# Reading a toxin's surface, one side chain at a time

A single aspartate is the only acidic residue in the patch of target surface studied here. Around it lie mostly greasy side chains, exposed backbone and one lysine. What does a small protein need in order to sit on such a patch?

The target is a type II toxin-antitoxin system toxin of the PemK/MazF family, from Lactobacillaceae. The binder is a 67-residue minibinder. Every structure and every binding effect described here is computed; none is measured in a laboratory.

Target sequence: MVTPKQGDLIFIDAEPHAGHEEVGHRPQSGHIRRPMVVLSNDGYNQAMGMIIGMPITSKVKHDHRIYVPVDDHASGISGSIITFQLPNYDFDARHGEIAGHVSASMLNELISRAKTIF

Starting binder sequence: SRLEAIKKFLKEAPEQSPEVRKVVGLPDPGGEDFNPDDYSEEELEAMIEELRKNPPPLKYYADLILN

This is the structural model for those sequences.
């Protein structure tokens, strides 16, 4: 069993897309993968089998008060980290996959921003 | 191992958060420290499962999770 570490870039299964009605489209959309950066520490992730982290949109967002740009060449994950969202997911139930890791300086920045939410 | 991670988390989290202690059913801290080595693996896993099902609001243990 692979357990993510704090600062890992991961993919997880997202909720099925709503809004657009999809005639026969469920087969493709049943595997929508969303990138995230893990902020919960290694002990929490391993003990709980859960992660807490910030989702990443592929869109370039210009409001840097609440979005942090990311461009990880190893994983191909790029876009904007949504620093005002902290969902908690069961990593295995969401079929989590570890794809990369952010820099130490970025991790410290993201943790600092997460703490301002509380 | 996962068991060792569980023991470490359950030792630290209830000391920092009365809300976590209540969810897992541990006694008040009083004069004795909680020792996870006094519990079976099944008991420890049940405590973790209760936290997974009924997490207290994140603000009560965010420092433990993020640090």
């Amino acid at each position: 069993m692979v357990t993510p570490k704090q600062g890992d870039l991961i993919f997880i299964d997202a909720e099925p897309h709503a809004g657009h009605e999809e005639v026969g489209h469920r087969p493709q959309s049943g595997h929508i993968r969303r990138p995230m950066v893990v902020l919960s520490n290694d002990g929490y992730n391993q003990a709980m089998g859960m992660i807490i982290g910030m989702p990443i949109t592929s869109k370039v967002k210009h409001d840097h008060r609440i979005y942090v740009p990311v461009d990880d060449h190893a994983s191909g994950i790029s876009g904007s980290i949504i620093t005002f969202q902290l969902p908690n997911y069961d990593f295995d139930a969401r079929h989590g996959e570890i794809a990369g890791h952010v820099s130490a300086s970025m991790l410290n920045e993201l943790i600092s921003r997460a703490k301002t939410i509380f | 191992s996962r068991l060792e991670a569980i023991k470490k988390f359950l030792k630290e989290a209830p000391e920092q958060s009365p809300e976590v202690r209540k969810v897992v059913g541990l006694p008040d801290p009083g004069g004795e420290d909680f020792n996870p080595d006094d519990y079976s693996e099944e008991e420890l896993e049940a405590m973790i499962e209760e936290l997974r099902k009924n997490p207290p609001p994140l603000k009560y243990y965010a420092d433990l999770i993020l640090n």

The lone acid is the target's Asp90, and the binder's Arg52 forms a salt bridge with it. Nearby, the binder's first helix lies against the target's Tyr44, Gln46 and Ala47, and its third helix meets the target's Met48. The binder's C-terminal end covers the target's Asn41, Ile52, Lys115 and Phe118. Each mutant below is compared with the parent, the best design so far, which at first is the starting binder.

## Ile48→Arg

Binder Ile48 sits on helix 3. Can a long, charged side chain stand in for a greasy one?

Ile48→Arg brings no clear change in predicted affinity, so the parent stays. Ile48 packs against the target's Met48. Arg48 still does, and its side chain adds hydrogen bonds to the backbone of the target's Ala47 and Met48. Meanwhile, binder Arg2 loses its own hydrogen bonds to the backbone of the target's Gln46 and Ala47. The gain and the loss may roughly cancel.

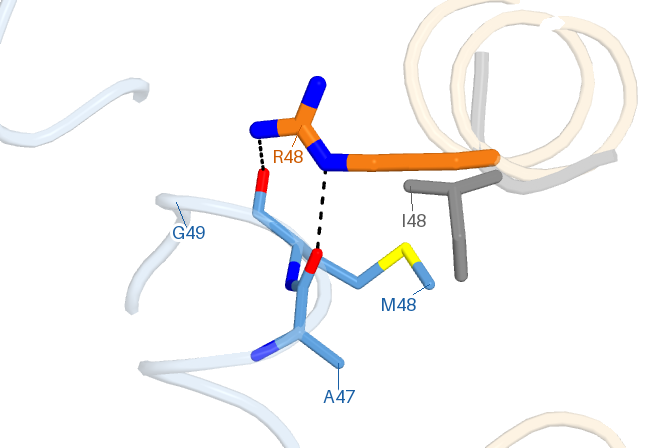
Close-up of Ile48→Arg, with the old side chain in gray, the new one in orange and the target's Ala47, Met48 and Gly49 in blue. These views use one predicted model apiece and draw its polar contacts as dashes; only those that persist from model to model count as bonds in the text.

## Phe9→Lys

Binder Phe9 is an aromatic residue on helix 1. What if it becomes a flexible, positively charged lysine?

Phe9→Lys underperforms the parent in silico by a wide margin and is not kept. Phe9 packs on the target's Tyr44 and Ala47. With Lys9, the model no longer settles on a trustworthy complex, so there are no new contacts to read. A likely reason is that a charged chain is a poor substitute for an aromatic ring against this surface.

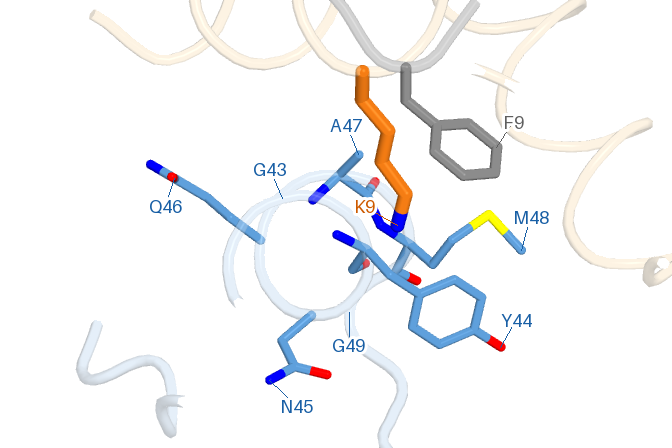
Close-up of Phe9→Lys, laid onto the earlier design's pose, near the target's Tyr44, Ala47 and Met48.

## Leu64→Asp

Binder Leu64 lies on helix 4. Does swapping a greasy side chain for an acidic one matter here?

Leu64→Asp leaves the prediction about level with the parent, which stays in place. Residue 64 touches the target through its own backbone, which hydrogen-bonds to the target's Asn41 both before and after. The side chain makes no listed contact, which probably explains why its chemistry counts for little.

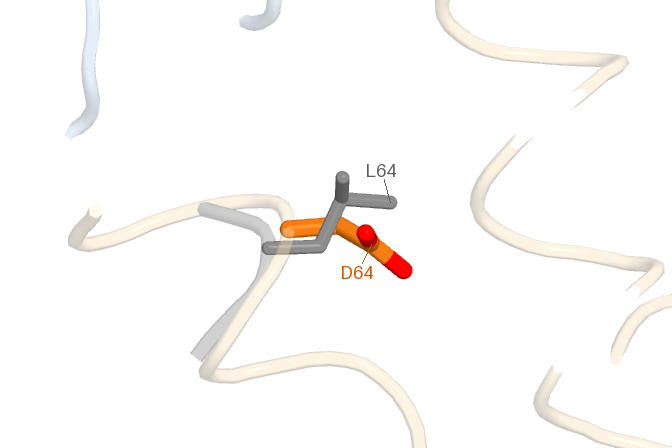
Close-up of Leu64→Asp, where no target residue is close enough to be drawn.

## Ile48→Trp

Back to helix 3. If arginine fits at binder position 48, does a bulky aromatic?

Ile48→Trp is expected to reduce affinity sharply, and the parent is retained. Ile48's packing on the target's Met48 has no dependable replacement, because the predicted complex becomes unreliable. Tryptophan is large and rigid, so it may simply be too big here, whereas arginine is long but flexible.

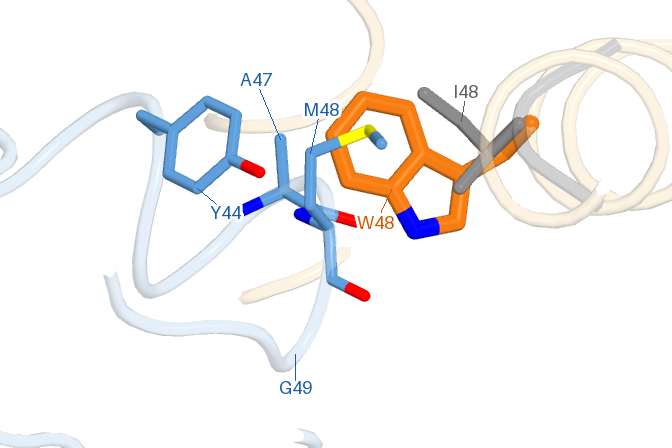
Close-up of Ile48→Trp, laid onto the earlier design's pose, near the target's Tyr44, Ala47, Met48 and Gly49.

## Lys59→Arg

Binder Lys59 sits in the loop before helix 4. Does it matter which positively charged residue is there?

Lys59→Arg performs on a par with the parent, which carries on unchanged. Lysine packs on the target's Phe118, and so does arginine. Both are long and positively charged, so a similar result is no surprise.

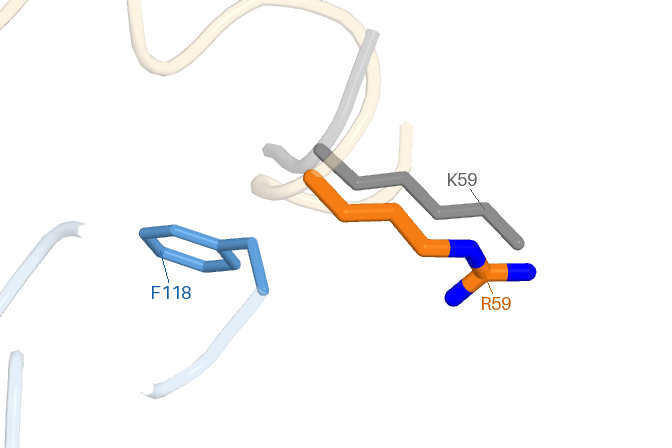
Close-up of Lys59→Arg beside the target's Phe118.

## Ile48→Glu

Binder position 48 once more. What does a negative charge do there?

Ile48→Glu gives a large predicted loss, so the change is dropped. The parent's isoleucine packs on the target's Met48, but with glutamate no convincing bound arrangement emerges. Glutamate offers neither isoleucine's greasy surface nor arginine's positive charge, which may be why it fails where arginine holds level.

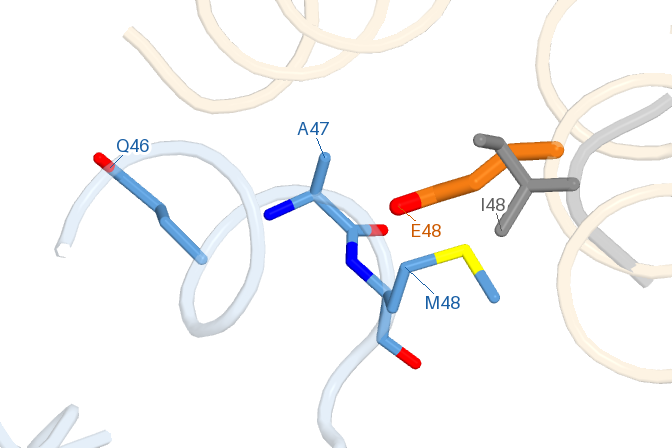
Close-up of Ile48→Glu, laid onto the earlier design's pose, near the target's Gln46, Ala47 and Met48.

## Ile6→Val

Binder Ile6 is on helix 1. Is there a price for trimming it slightly?

Ile6→Val shows no clear predicted difference, and the parent remains. Both side chains pack on the target's Ala47. Elsewhere, binder Arg52 loses its packing on the target's Met48, without a visible penalty. Valine is only a little smaller and just as greasy, which probably explains the tolerance.

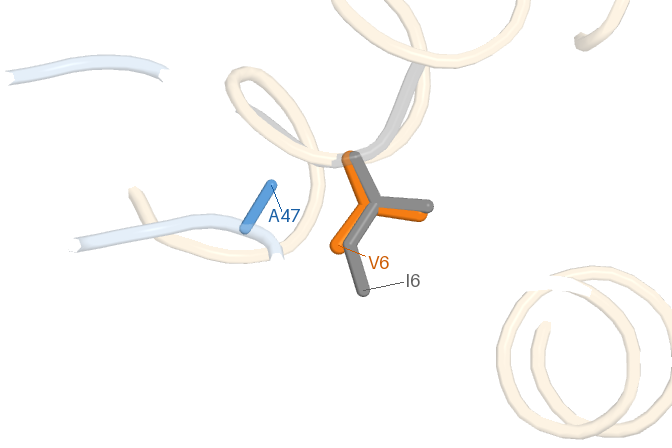
Close-up of Ile6→Val beside the target's Ala47.

## Ser1→Tyr

Binder Ser1 begins the chain, in a loop. Would a large aromatic residue find more to hold?

Ser1→Tyr underperforms badly in silico, and the parent keeps its serine. Ser1's backbone hydrogen-bonds to the target's Gln46. Tyr1 packs against that same glutamine, but the hydrogen bond is gone. Tyrosine's bulk may disturb the chain's start, though one lost bond seems a thin explanation for so large a drop.

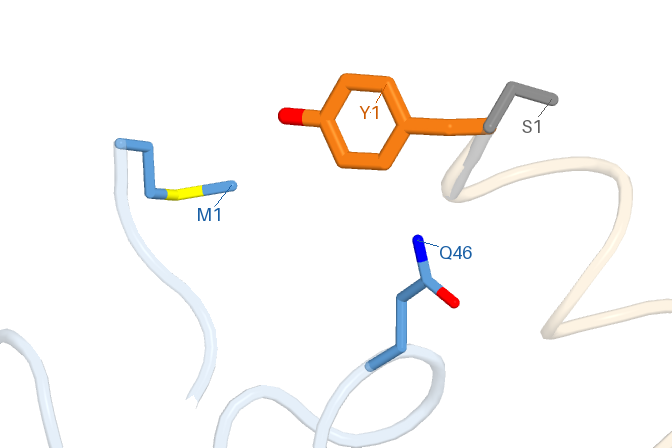
Close-up of Ser1→Tyr near the target's Met1 and Gln46.

## Leu64→Gln

On helix 4, what does a neutral, polar side chain do at binder position 64?

Leu64→Gln neither gains nor loses noticeably in the prediction, so nothing is carried forward. The backbone hydrogen bond to the target's Asn41 persists, as it does with aspartate. Again, the side chain itself has no listed target contact.

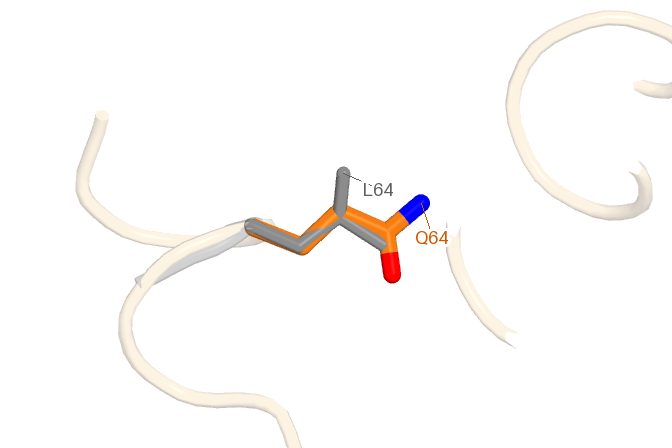
Close-up of Leu64→Gln, where no target residue is close enough to be drawn.

## Ile65→Val

Next door, binder Ile65 is also on helix 4. What does losing one carbon do here?

Ile65→Val outperforms the parent in silico, and Val65 is carried forward in the new parent. The contacts look the same before and after: packing on the target's Ser40, Tyr44 and Ile52, plus hydrogen bonds with Asn41. They do not explain the gain. Valine's smaller size may ease the fit, but that is only a guess.

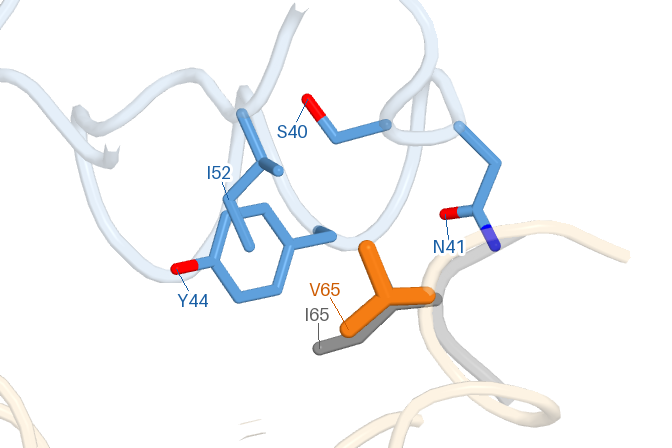
Close-up of Ile65→Val near the target's Ser40, Asn41, Tyr44 and Ile52.

## Leu64→Ser

With Val65 now in the parent, does a very small polar residue suit binder position 64?

Leu64→Ser is predicted to bind about as well as the new parent, which stays. The backbone hydrogen bond to the target's Asn41 survives here too. Acidic, amide and small hydroxyl side chains all give the same picture, consistent with a side chain that plays little part in contact.

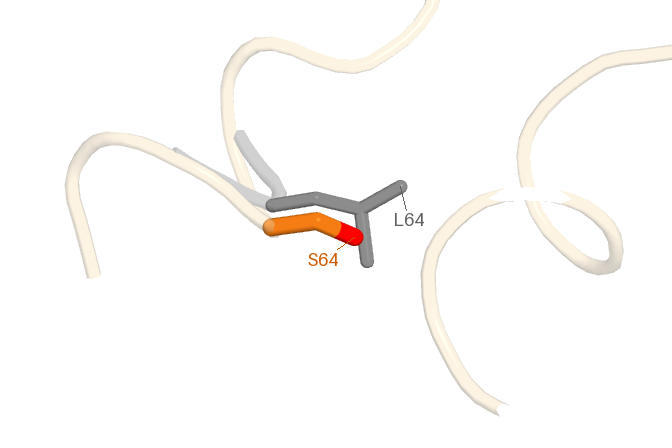
Close-up of Leu64→Ser, where no target residue is close enough to be drawn.

## Phe9→Ile

Lysine replaces binder Phe9's ring with a charge. What if the replacement is greasy, but not aromatic?

Phe9→Ile is expected to reduce affinity greatly, and the parent keeps Phe9. The phenylalanine packs on the target's Tyr44 and Ala47; the isoleucine mutant yields no bound model worth trusting. Greasiness alone does not appear to be enough, perhaps because isoleucine lacks the flat, wide ring.

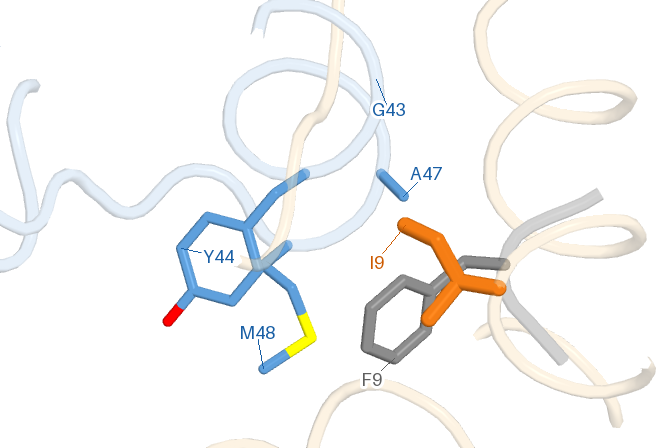
Close-up of Phe9→Ile, laid onto the earlier design's pose, near the target's Gly43, Tyr44, Ala47 and Met48.

## Ala5→Gln

Binder Ala5 is a tiny side chain on helix 1. Is there room for a longer, polar one?

A large predicted loss follows Ala5→Gln, and the parent goes on with alanine. Ala5 packs on the target's Gln46 and Ala47. With Gln5, the modelled complex loses its credibility. Glutamine is both bigger and more polar, so either property could be to blame.

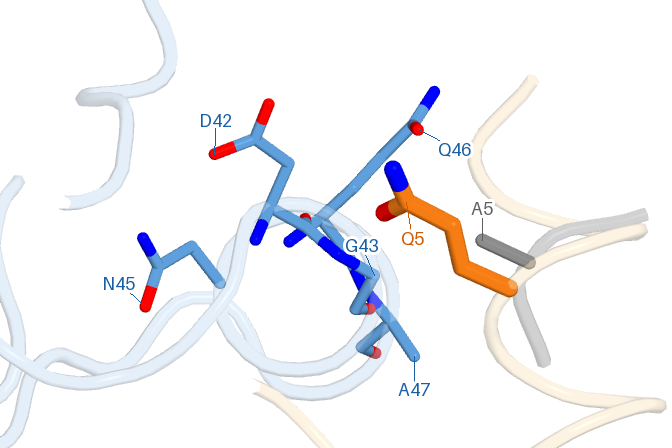
Close-up of Ala5→Gln, laid onto the earlier design's pose, near the target's Asp42, Gly43, Gln46 and Ala47.

## Gly30→Leu

Binder Gly30 sits in a loop beside another glycine. Can a change matter where there is no steady contact with the target?

Gly30→Leu brings a predicted gain, and Leu30 joins Val65 in the parent. Neither glycine nor leucine keeps a steady target contact, so the interface does not account for the improvement. Glycine is unusually flexible, and leucine may steady the loop, but the contacts cannot confirm it.

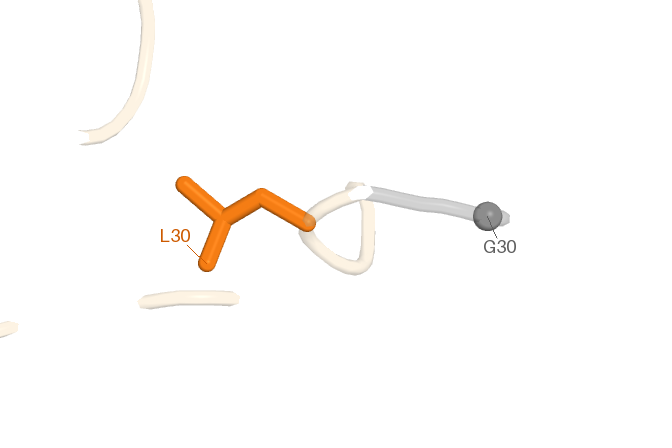
Close-up of Gly30→Leu, with the old binder laid onto the new pose and no target residue close enough to be drawn.

## Arg52→His

Binder Arg52, on helix 3, faces the target's lone acid. Can a shorter, ring-shaped side chain do its job?

Arg52→His falls far behind the parent in the predictions, so arginine stays. In the current parent, Arg52 forms a salt bridge with the target's Asp90, hydrogen-bonds to the backbone of Met48 and Gly49, and packs on Met48 and Met50. No reliable set of contacts replaces these. Histidine is shorter and often uncharged, so it probably cannot cover all those roles.

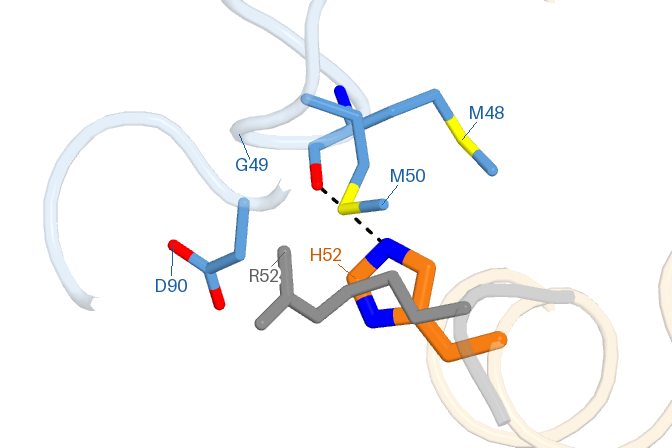
Close-up of Arg52→His near the target's Met48, Gly49, Met50 and Asp90.

## Phe9→Tyr

What if binder position 9 keeps its aromatic ring and gains only a hydroxyl group?

Phe9→Tyr still suffers a large predicted loss, and the parent is unchanged. Yet the contacts seem richer: Phe9 packs on the target's Tyr44 in this parent, while Tyr9 packs on Tyr44, Ala47 and Met48, and binder Leu66 gains packing on the target's Ile111. The contact list therefore does not explain the drop. The added polar group is one possible cause.

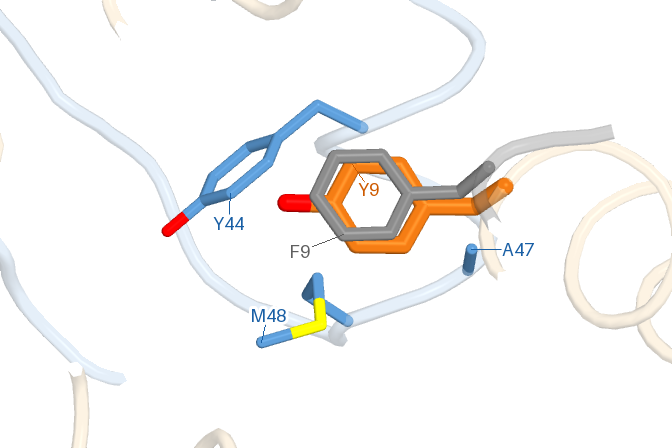
Close-up of Phe9→Tyr near the target's Tyr44, Ala47 and Met48.

## Phe9→Lys, in the current parent

Does lysine fare differently at binder position 9 now that Val65 and Leu30 are present?

Phe9→Lys is again predicted to be much weaker than the parent, which stands. The ring's packing on the target's Tyr44 goes, and no believable pose takes its place. The two carried changes do not rescue a charge at this position.

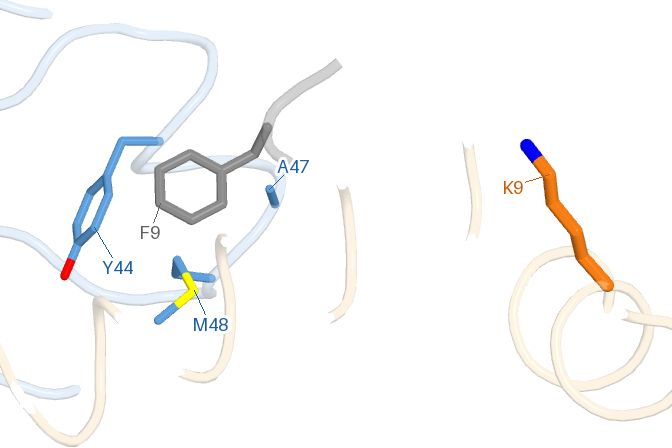
Close-up of Phe9→Lys, laid onto the earlier design's pose, near the target's Tyr44, Ala47 and Met48.

## The design that remains

The overall best is the starting binder with Ile65→Val and Gly30→Leu. It outperforms the start by a large margin in silico, and its modelled interface is confident.

Final binder sequence: SRLEAIKKFLKEAPEQSPEVRKVVGLPDPLGEDFNPDDYSEEELEAMIEELRKNPPPLKYYADLVLN

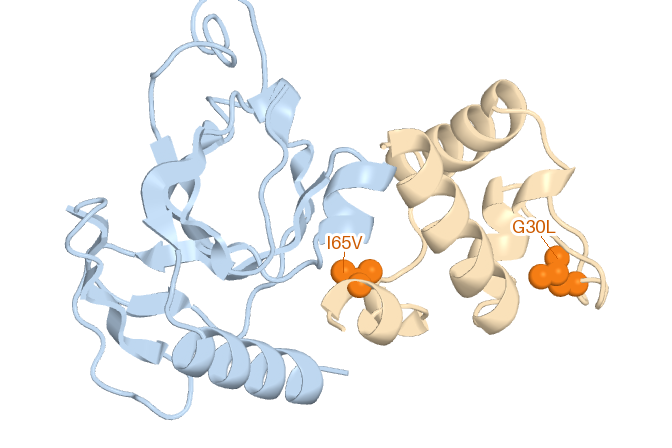
The whole final complex, with the target in pale blue, the binder in pale orange and the side chains that differ from the start as orange spheres.

## What this target wants from a binder

The predictions favor an arginine at binder position 52, where it can meet the target's Asp90 and the neighboring backbone; histidine is the only alternative tried. They favor phenylalanine at position 9, against the target's Tyr44. Lysine, isoleucine and tyrosine all do much worse there, so neither greasiness nor a ring is sufficient alone. At position 5, against the target's Gln46 and Ala47, small alanine is preferred to glutamine, and at position 1 serine is preferred to bulky tyrosine.

Position 48, beside the target's Met48, accepts isoleucine or arginine, but tryptophan and glutamate are best avoided. Position 6 tolerates isoleucine or valine against the target's Ala47, and position 59 tolerates lysine or arginine against Phe118. Position 64 offers freedom, since its backbone makes the contact with the target's Asn41.

The two gains, valine at 65 and leucine at 30, each appear when tested singly, but neither is explained by contacts. A useful habit follows: protect the side chains that hold the interface, and also try modest changes where the contact list has little to say.